The binder covered a patch of thioredoxin made of the loop leading into its active-site cysteines, the start of the following helix, and neighbouring stretches that mix nonpolar and charged side chains.

Target sequence: MSEDQQAYHVVCPHCQATNRVPAARLSAAPNCGKCSKPILTGTPHELNAQTVNKVIQKNDVLTIVDFWASWCQPCLMMAPEFKTAASQLPQVVFAKVQTDKYEQAAAPYNIRSLPTMVAFRNGKEVARQSGALPSNQIVQWVQSLKA

Starting design, a minibinder of 67 residues: QYSEEEVRRWLEEKLAEYRQIAREQGFSAEKIESVARFFRRQAKYMQDVPEQHADALRRAFLDRLKQ

Folding the sequences together gives this model.
Amino acid sequence: MSEDQQAYHVVCPHCQATNRVPAARLSAAPNCGKCSKPILTGTPHELNAQTVNKVIQKNDVLTIVDFWASWCQPCLMMAPEFKTAASQLPQVVFAKVQTDKYEQAAAPYNIRSLPTMVAFRNGKEVARQSGALPSNQIVQWVQSLKA
Amino acid sequence: QYSEEEVRRWLEEKLAEYRQIAREQGFSAEKIESVARFFRRQAKYMQDVPEQHADALRRAFLDRLKQ
Repeated sequence: MSEDQQAYHVVCPHCQATNRVPAARLSAAPNCGKCSKPILTGTPHELNAQTVNKVIQKNDVLTIVDFWASWCQPCLMMAPEFKTAASQLPQVVFAKVQTDKYEQAAAPYNIRSLPTMVAFRNGKEVARQSGALPSNQIVQWVQSLKA
Repeated sequence: QYSEEEVRRWLEEKLAEYRQIAREQGFSAEKIESVARFFRRQAKYMQDVPEQHADALRRAFLDRLKQ
């Protein structure tokens, strides 16, 4: 029981293999067991229509998904802030879904305004935040979900 | 803050402007209408403050015509 609570499933952003990563190694840039590329690198990953559902459903590590579009000015302004927040929290998966590129990818998540960040844990939505935030507020919001 | 109908009305005003620009640049009516239909499907994401998107929407529309 306690060993399972201290390990997390993390989908590799490169080959989509599901990895089991001990909690103590989440911040140590572990490598994917299938493709050997590093995972949890502190950078946001782009999700597409084929990967978004697997990542959300299979990650049981805290996963923050930014739903955005190229026509959304506040989304464009937030992009560097989201990247900065990701770099400060390498134990958290940060990912992005571009809604004007992958039209079906956002449909299950009931997004009504952009940007919207949705937090997932154990395949379930646990919070969402509409509107652009600076990086320090993104970090504070994500850290409030870990408590 | 904005109803779906208010967003659609706002968006149709913007699309009318963009269609005129696209016609002046020589794009076909079929391409222009295809791109306009795409942005109508994006309206569901604009319910907070649609006018904040006006400049980026114009650029995205014209960029998509070129694809």

The binder met this surface with helix 2, helix 3 and the loop between them. Every structure and outcome here was computed, and none was measured. Each mutant carried one replacement in the binder and was compared with the incumbent, the best design up to that point.

## Mutant 1: R59Y

With R59Y, predicted affinity for the target was maintained. On helix 3, R59 had only grazed target Q73, and the tyrosine found no lasting contact, which suggested that the position contributed little. The starting design remained the incumbent.

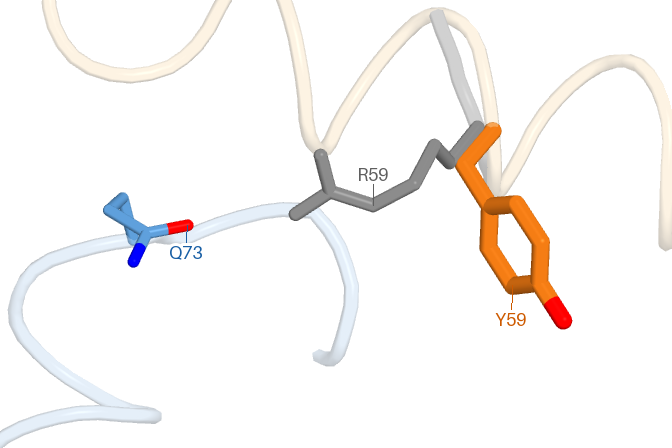
R59Y beside target Q73, with the old side chain in gray, the new one in orange and the target's residues in blue. Throughout, dashed lines are the polar contacts of just the one model drawn; only those that persist from model to model count as bonds in the text.

## Mutant 2: Y45E

What happened to predicted binding with Y45E was that it fell sharply. From helix 2, Y45 had rested against target W71, T99, I111 and L114, whereas the mutant could not be placed reliably. Glutamate probably suited this largely nonpolar patch poorly, since it offers less surface and its charge is costly to bury. Y45 stayed.

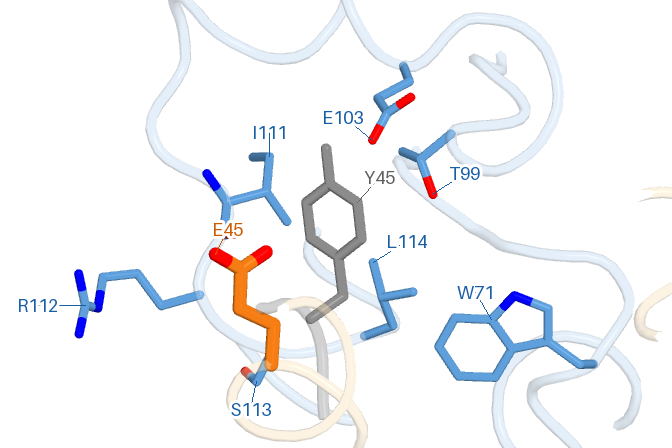
Y45E among target residues including W71, T99, I111 and L114.

## Mutant 3: H53N

Put simply, H53N was predicted to make the binder stick more tightly. H53, on helix 3, had lain against target W71, C72 and P74. Asparagine kept the W71 contact and hydrogen-bonded to the backbone of target Q73, while binder D48 gained a hydrogen bond to target S113. The short amide apparently matched the exposed backbone better than the ring had. This mutant became the incumbent.

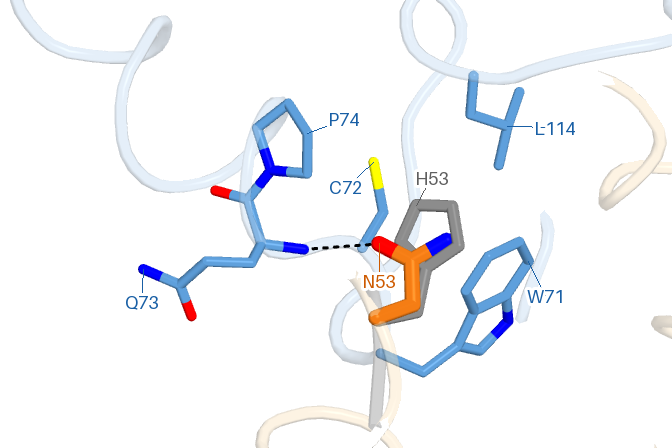
H53N with target W71, C72, Q73, P74 and L114.

## Mutant 4: A60L

A60L left predicted affinity much worse. The helix 3 alanine had touched target W71, and leucine reached target S70 as well. Binder Q47 gained contact with target R112, but binder F39 lost target W71 and binder D48 lost its hydrogen bond to target S113. The extra bulk may have shifted the binder on the surface, and A60 was kept.

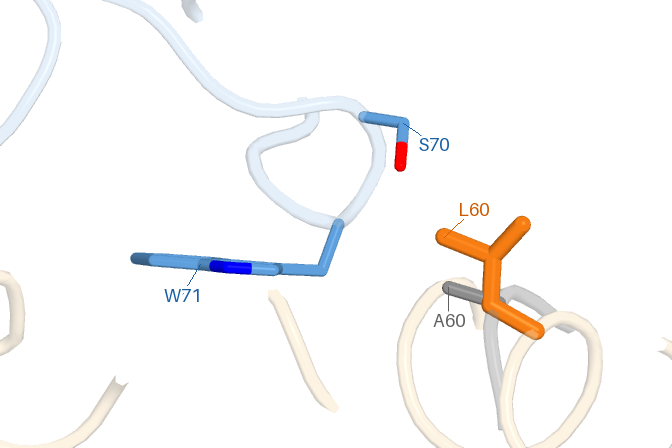
A60L next to target S70 and W71.

## Mutant 5: R59K

With R59K, modelled binding stayed put. In this incumbent the helix 3 arginine just brushed target L76, and lysine made no persistent contact. Keeping the positive charge thus seemed to matter as little as removing it had. The replacement was not carried forward.

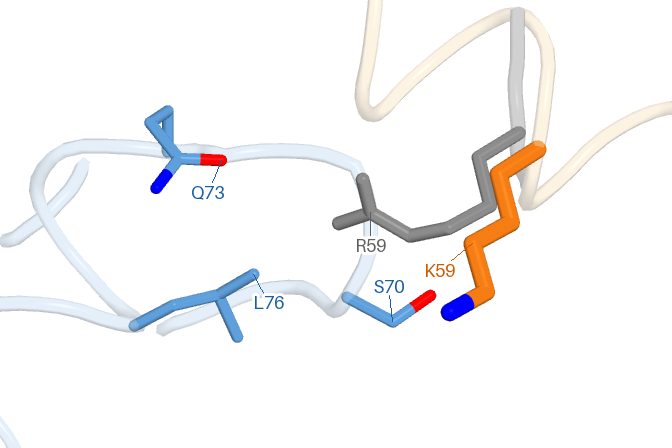
R59K with target S70, Q73 and L76.

## Mutant 6: F38A

F38A made the binder hold the target more tightly in the prediction. The helix 2 phenylalanine had pressed against target D100 and E103, whereas alanine only skimmed E103. Binder Q42 gained a hydrogen bond to target T99 and binder A60 met target S70, although binder D48 lost its packing against target S113. Taking a large hydrophobic ring away from acidic residues may have let Q42 settle into place. The new incumbent carried H53N+F38A.

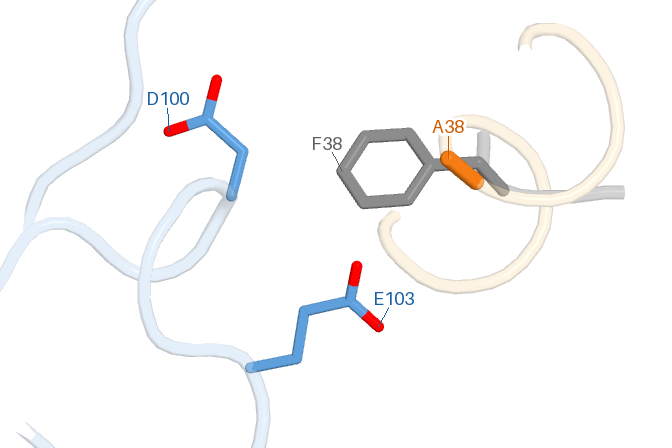
F38A opposite target D100 and E103.

## Mutant 7: L57M

After L57M, computed affinity was about the same. Leucine and methionine both lay against target W71 from helix 3, so a flexible nonpolar side chain of similar size appeared able to do the same job. The incumbent kept L57.

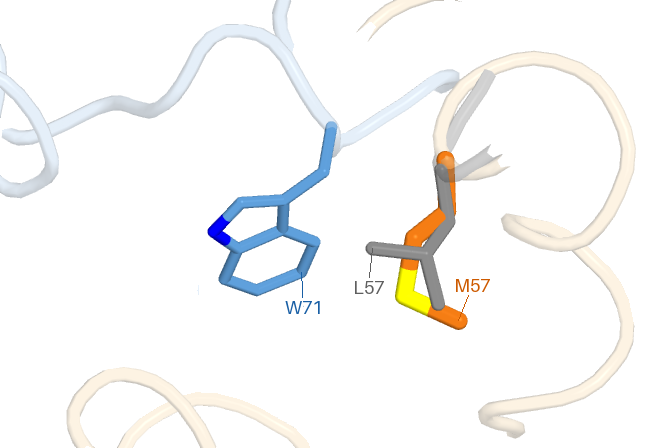
L57M beside target W71.

## Mutant 8: N53F

Predicted binding went down steeply with N53F. Phenylalanine leaned on target P74 but gave up the asparagine's contact with target W71 and its hydrogen bond to the target Q73 backbone. Binder Q52 also lost its place against P74. The ring cannot form that hydrogen bond and was probably too large for the spot, so N53 stayed.

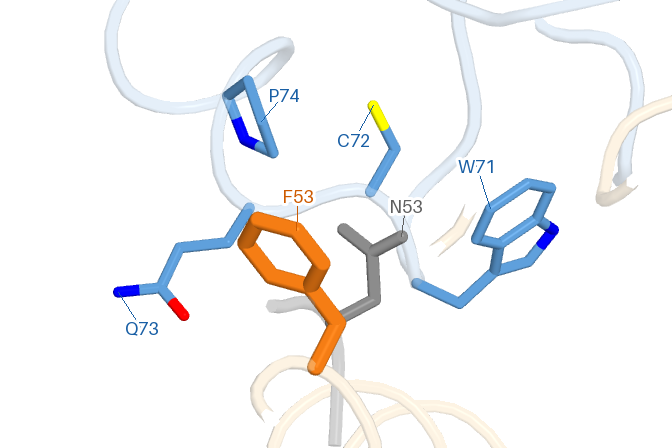
N53F with target W71, C72, Q73 and P74.

## Mutant 9: Q42L

Put simply, Q42L was expected to make the binder stick far less tightly. Q42, on helix 2, had hydrogen-bonded to target W71 and to both the side chain and backbone of target T99, while lying against W71 and target D100. Leucine gave no dependable bound structure, plausibly because its side chain could supply none of those bonds. Q42 was retained.

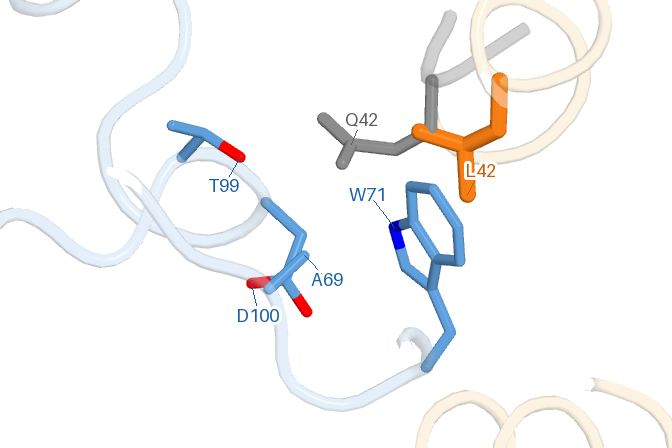
Q42L with target A69, W71, T99 and D100.

## Mutant 10: N53Q

With N53Q, predicted affinity worsened greatly. Glutamine preserved the hydrogen bond to the target Q73 backbone but sat against target P74 instead of target W71. Binder Q52 lost P74 and binder A56 lost W71, although binder V49 gained contact with that tryptophan. An amide alone was evidently not enough, and the extra methylene probably displaced its neighbours. The incumbent stood.

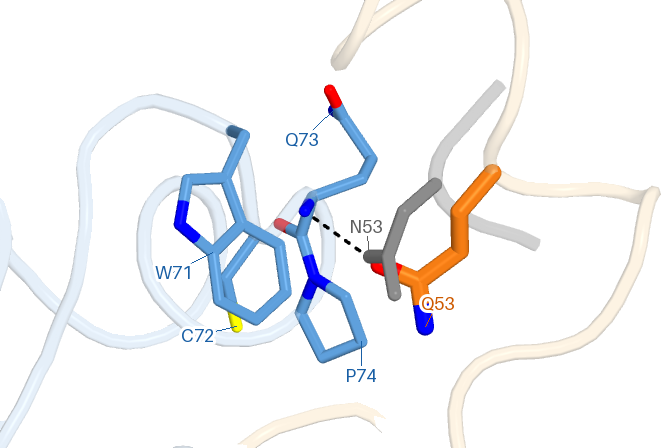
N53Q with target W71, C72, Q73 and P74.

## Mutant 11: M46E

What happened with M46E was a large drop in predicted binding. M46 had reached target W71 from the binder's connecting loop, and the mutant's position on the target was uncertain. A likely reason was that a charge now interrupted the nonpolar side chains surrounding the tryptophan. M46 was kept.

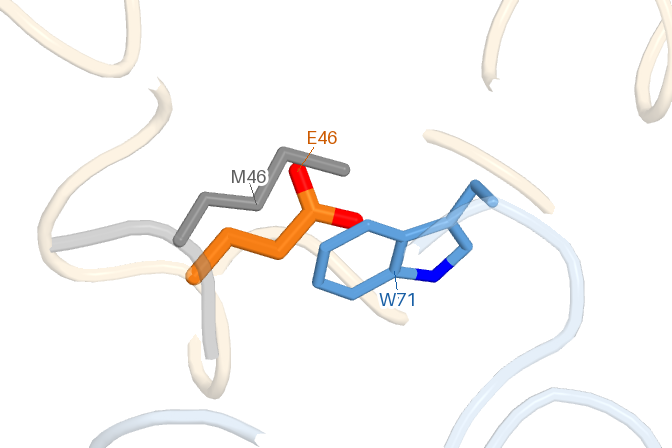
M46E near target W71, with the mutant laid onto the incumbent's pose.

## Mutant 12: A38W

A38W made the modelled binder stick much less tightly. Where alanine had hardly reached target E103, tryptophan lay against target D100 and hydrogen-bonded to its backbone, and binder Y45 picked up target A106. However, binder Q42 lost its hydrogen bonds to target T99. Together with the phenylalanine result, this suggested that a large ring at position 38 interfered with Q42, one helical turn away. A38 stayed.

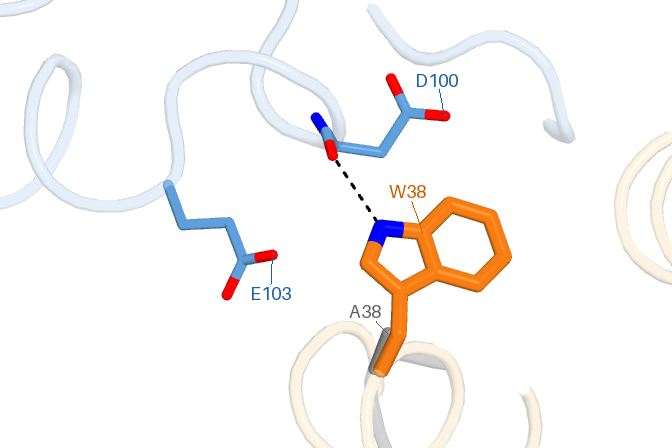
A38W opposite target D100 and E103.

## Mutant 13: Q42F

Q42F left computed affinity far worse. In place of the glutamine's hydrogen bonds to target W71 and T99, there was no trustworthy bound arrangement to inspect. An aromatic ring failed as leucine had, consistent with a site that favored polar groups over hydrophobic bulk. The incumbent was unchanged.

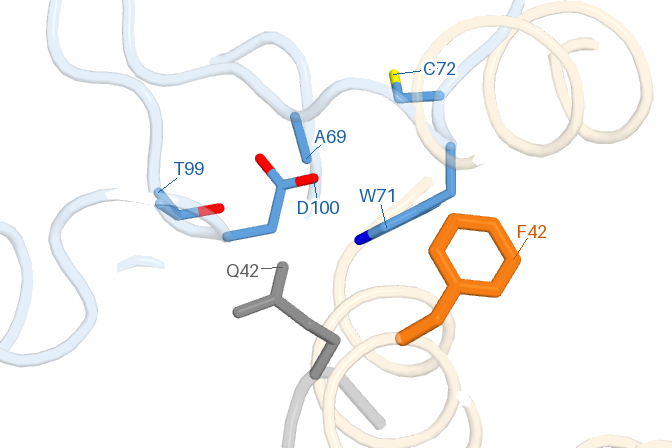
Q42F superimposed on the incumbent's pose, with target A69, W71, C72, T99 and D100.

## Mutant 14: Q52S

With Q52S, predicted binding went down. Early in helix 3, Q52 had rested on target P74, whereas serine only grazed target Q73. Binder N53 also lost contact with target W71. Serine was probably too short to cover the proline ring, and Q52 was retained.

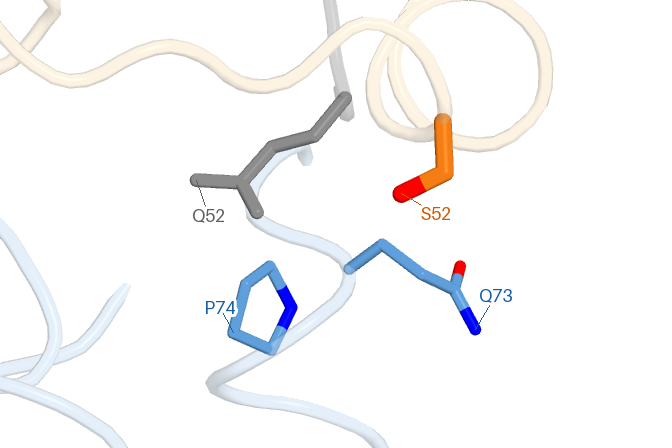
Q52S beside target Q73 and P74.

## Mutant 15: F39L

Put simply, F39L was predicted to leave the binder sticking about as before. F39 had contacted target W71 from helix 2, and leucine scarcely reached it. That particular contact with the tryptophan therefore seemed dispensable, though the incumbent kept F39.

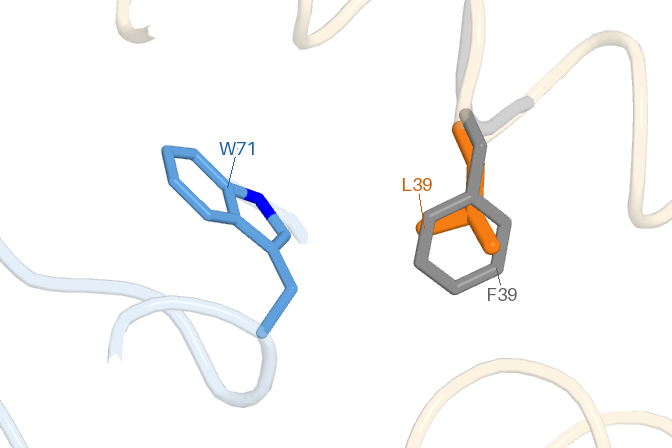
F39L beside target W71.

## Mutant 16: L57V

After L57V, predicted affinity was much worse. Valine still touched target W71, but binder N53 lost that residue and binder Q52 lost target P74. Elsewhere, binder Y45 met target A106, binder D48 settled against target S113, and binder Q47 formed a backbone-to-backbone hydrogen bond with target R112. Since methionine had been tolerated, the shorter, beta-branched valine may have changed how helix 3 sat on the target. L57 stayed.

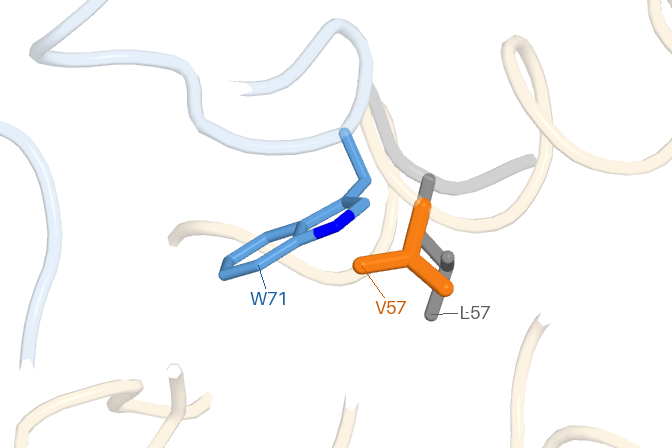
L57V beside target W71.

## Mutant 17: V49S

What happened to predicted binding with V49S was that it went up. Neither valine nor serine held a steady contact with the target from this loop position, so the contacts did not explain the gain. A small polar residue might simply have suited the loop better. The incumbent now carried H53N+F38A+V49S.

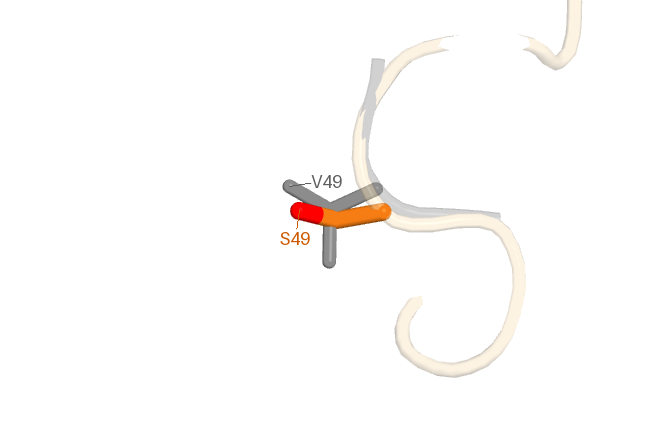
V49S, with no target residue close enough to be drawn.

## Mutant 18: Q42M

Q42M was predicted to make the binder stick less tightly. Methionine lay against target W71, D100 and E103 but made none of the glutamine's hydrogen bonds. Binder Y45 also lost target T99, and binder D48 lost its hydrogen bond to target S113. The unbranched chain may have fitted more easily than leucine or phenylalanine, without making up for the missing amide. Q42 was kept.

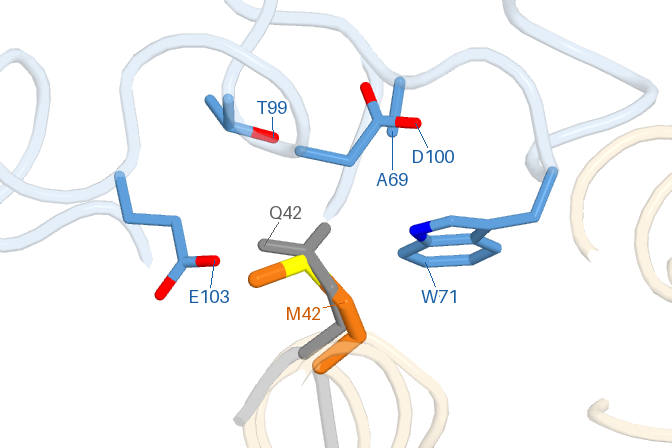
Q42M with target A69, W71, T99, D100 and E103.

## Mutant 19: K44E

With K44E, predicted affinity worsened sharply. K44, on helix 2, had made only glancing contact with target R112, and the mutant could not be positioned with confidence. The contacts did not account for this, since a glutamate near an arginine might have been expected to help. The incumbent kept K44.

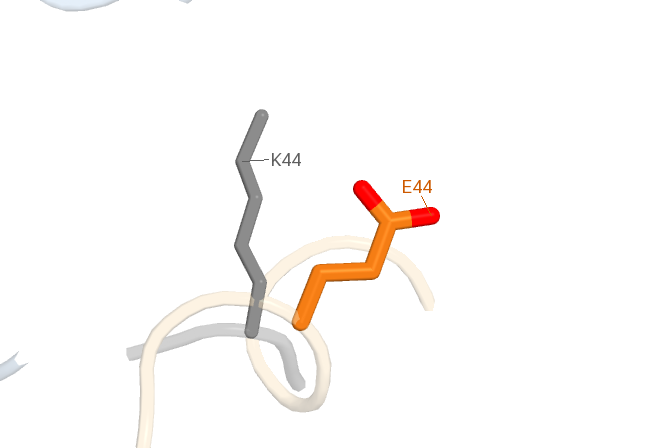
K44E laid onto the incumbent's pose, with no target residue near enough to be drawn.

## The final design

The best design was mutant 17, carrying F38A+V49S+H53N. It was predicted to bind far better than the starting design, and its interface was modelled with confidence.

Final sequence: QYSEEEVRRWLEEKLAEYRQIAREQGFSAEKIESVARAFRRQAKYMQDSPEQNADALRRAFLDRLKQ

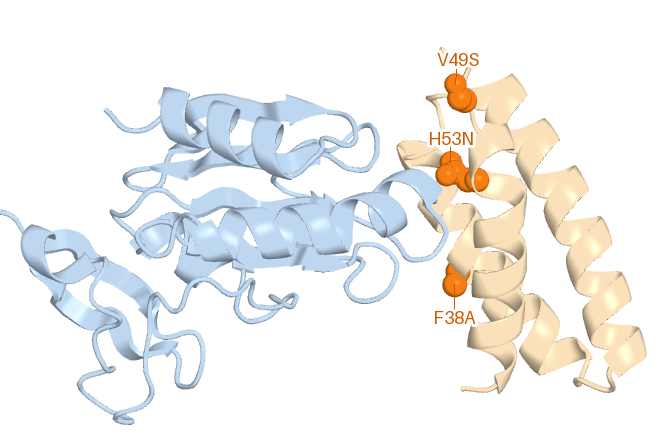
The final complex, with the target in pale blue, the binder in pale orange and the side chains changed by F38A+V49S+H53N as orange spheres.

## What the target wanted from a binder

The predictions favored a closely fitted, nonpolar enclosure for target W71, built from binder Y45, M46, A56, L57 and A60, with Y45 also covering target T99, I111 and L114. Position 57 accepted leucine or methionine, position 60 did much better as alanine than as leucine, and nearby position 39 tolerated the loss of its ring.

They also favored amides of the right reach beside that enclosure. Binder Q42 hydrogen-bonded to target W71 and T99, and binder N53 to the backbone of target Q73, while binder Q52 was long enough to cover target P74. Alanine was preferred at binder position 38 and, for less clear reasons, serine at 49. Position 59 was indifferent to the replacements tried. The final model also held salt bridges from binder R41 to target E103 and from binder R64 to target D100, plus the hydrogen bond from binder D48 to target S113, though no mutant tested these directly.

On the binder, the predictions argued against glutamate at 44, 45 or 46, hydrophobic replacements at 42, large rings at 38, side chains larger than asparagine at 53, and shortening at 52 or 57. New contacts were a poor guide on their own, because several mutants gained some while disturbing the fit around target W71, P74 or T99, and were predicted to bind much less well.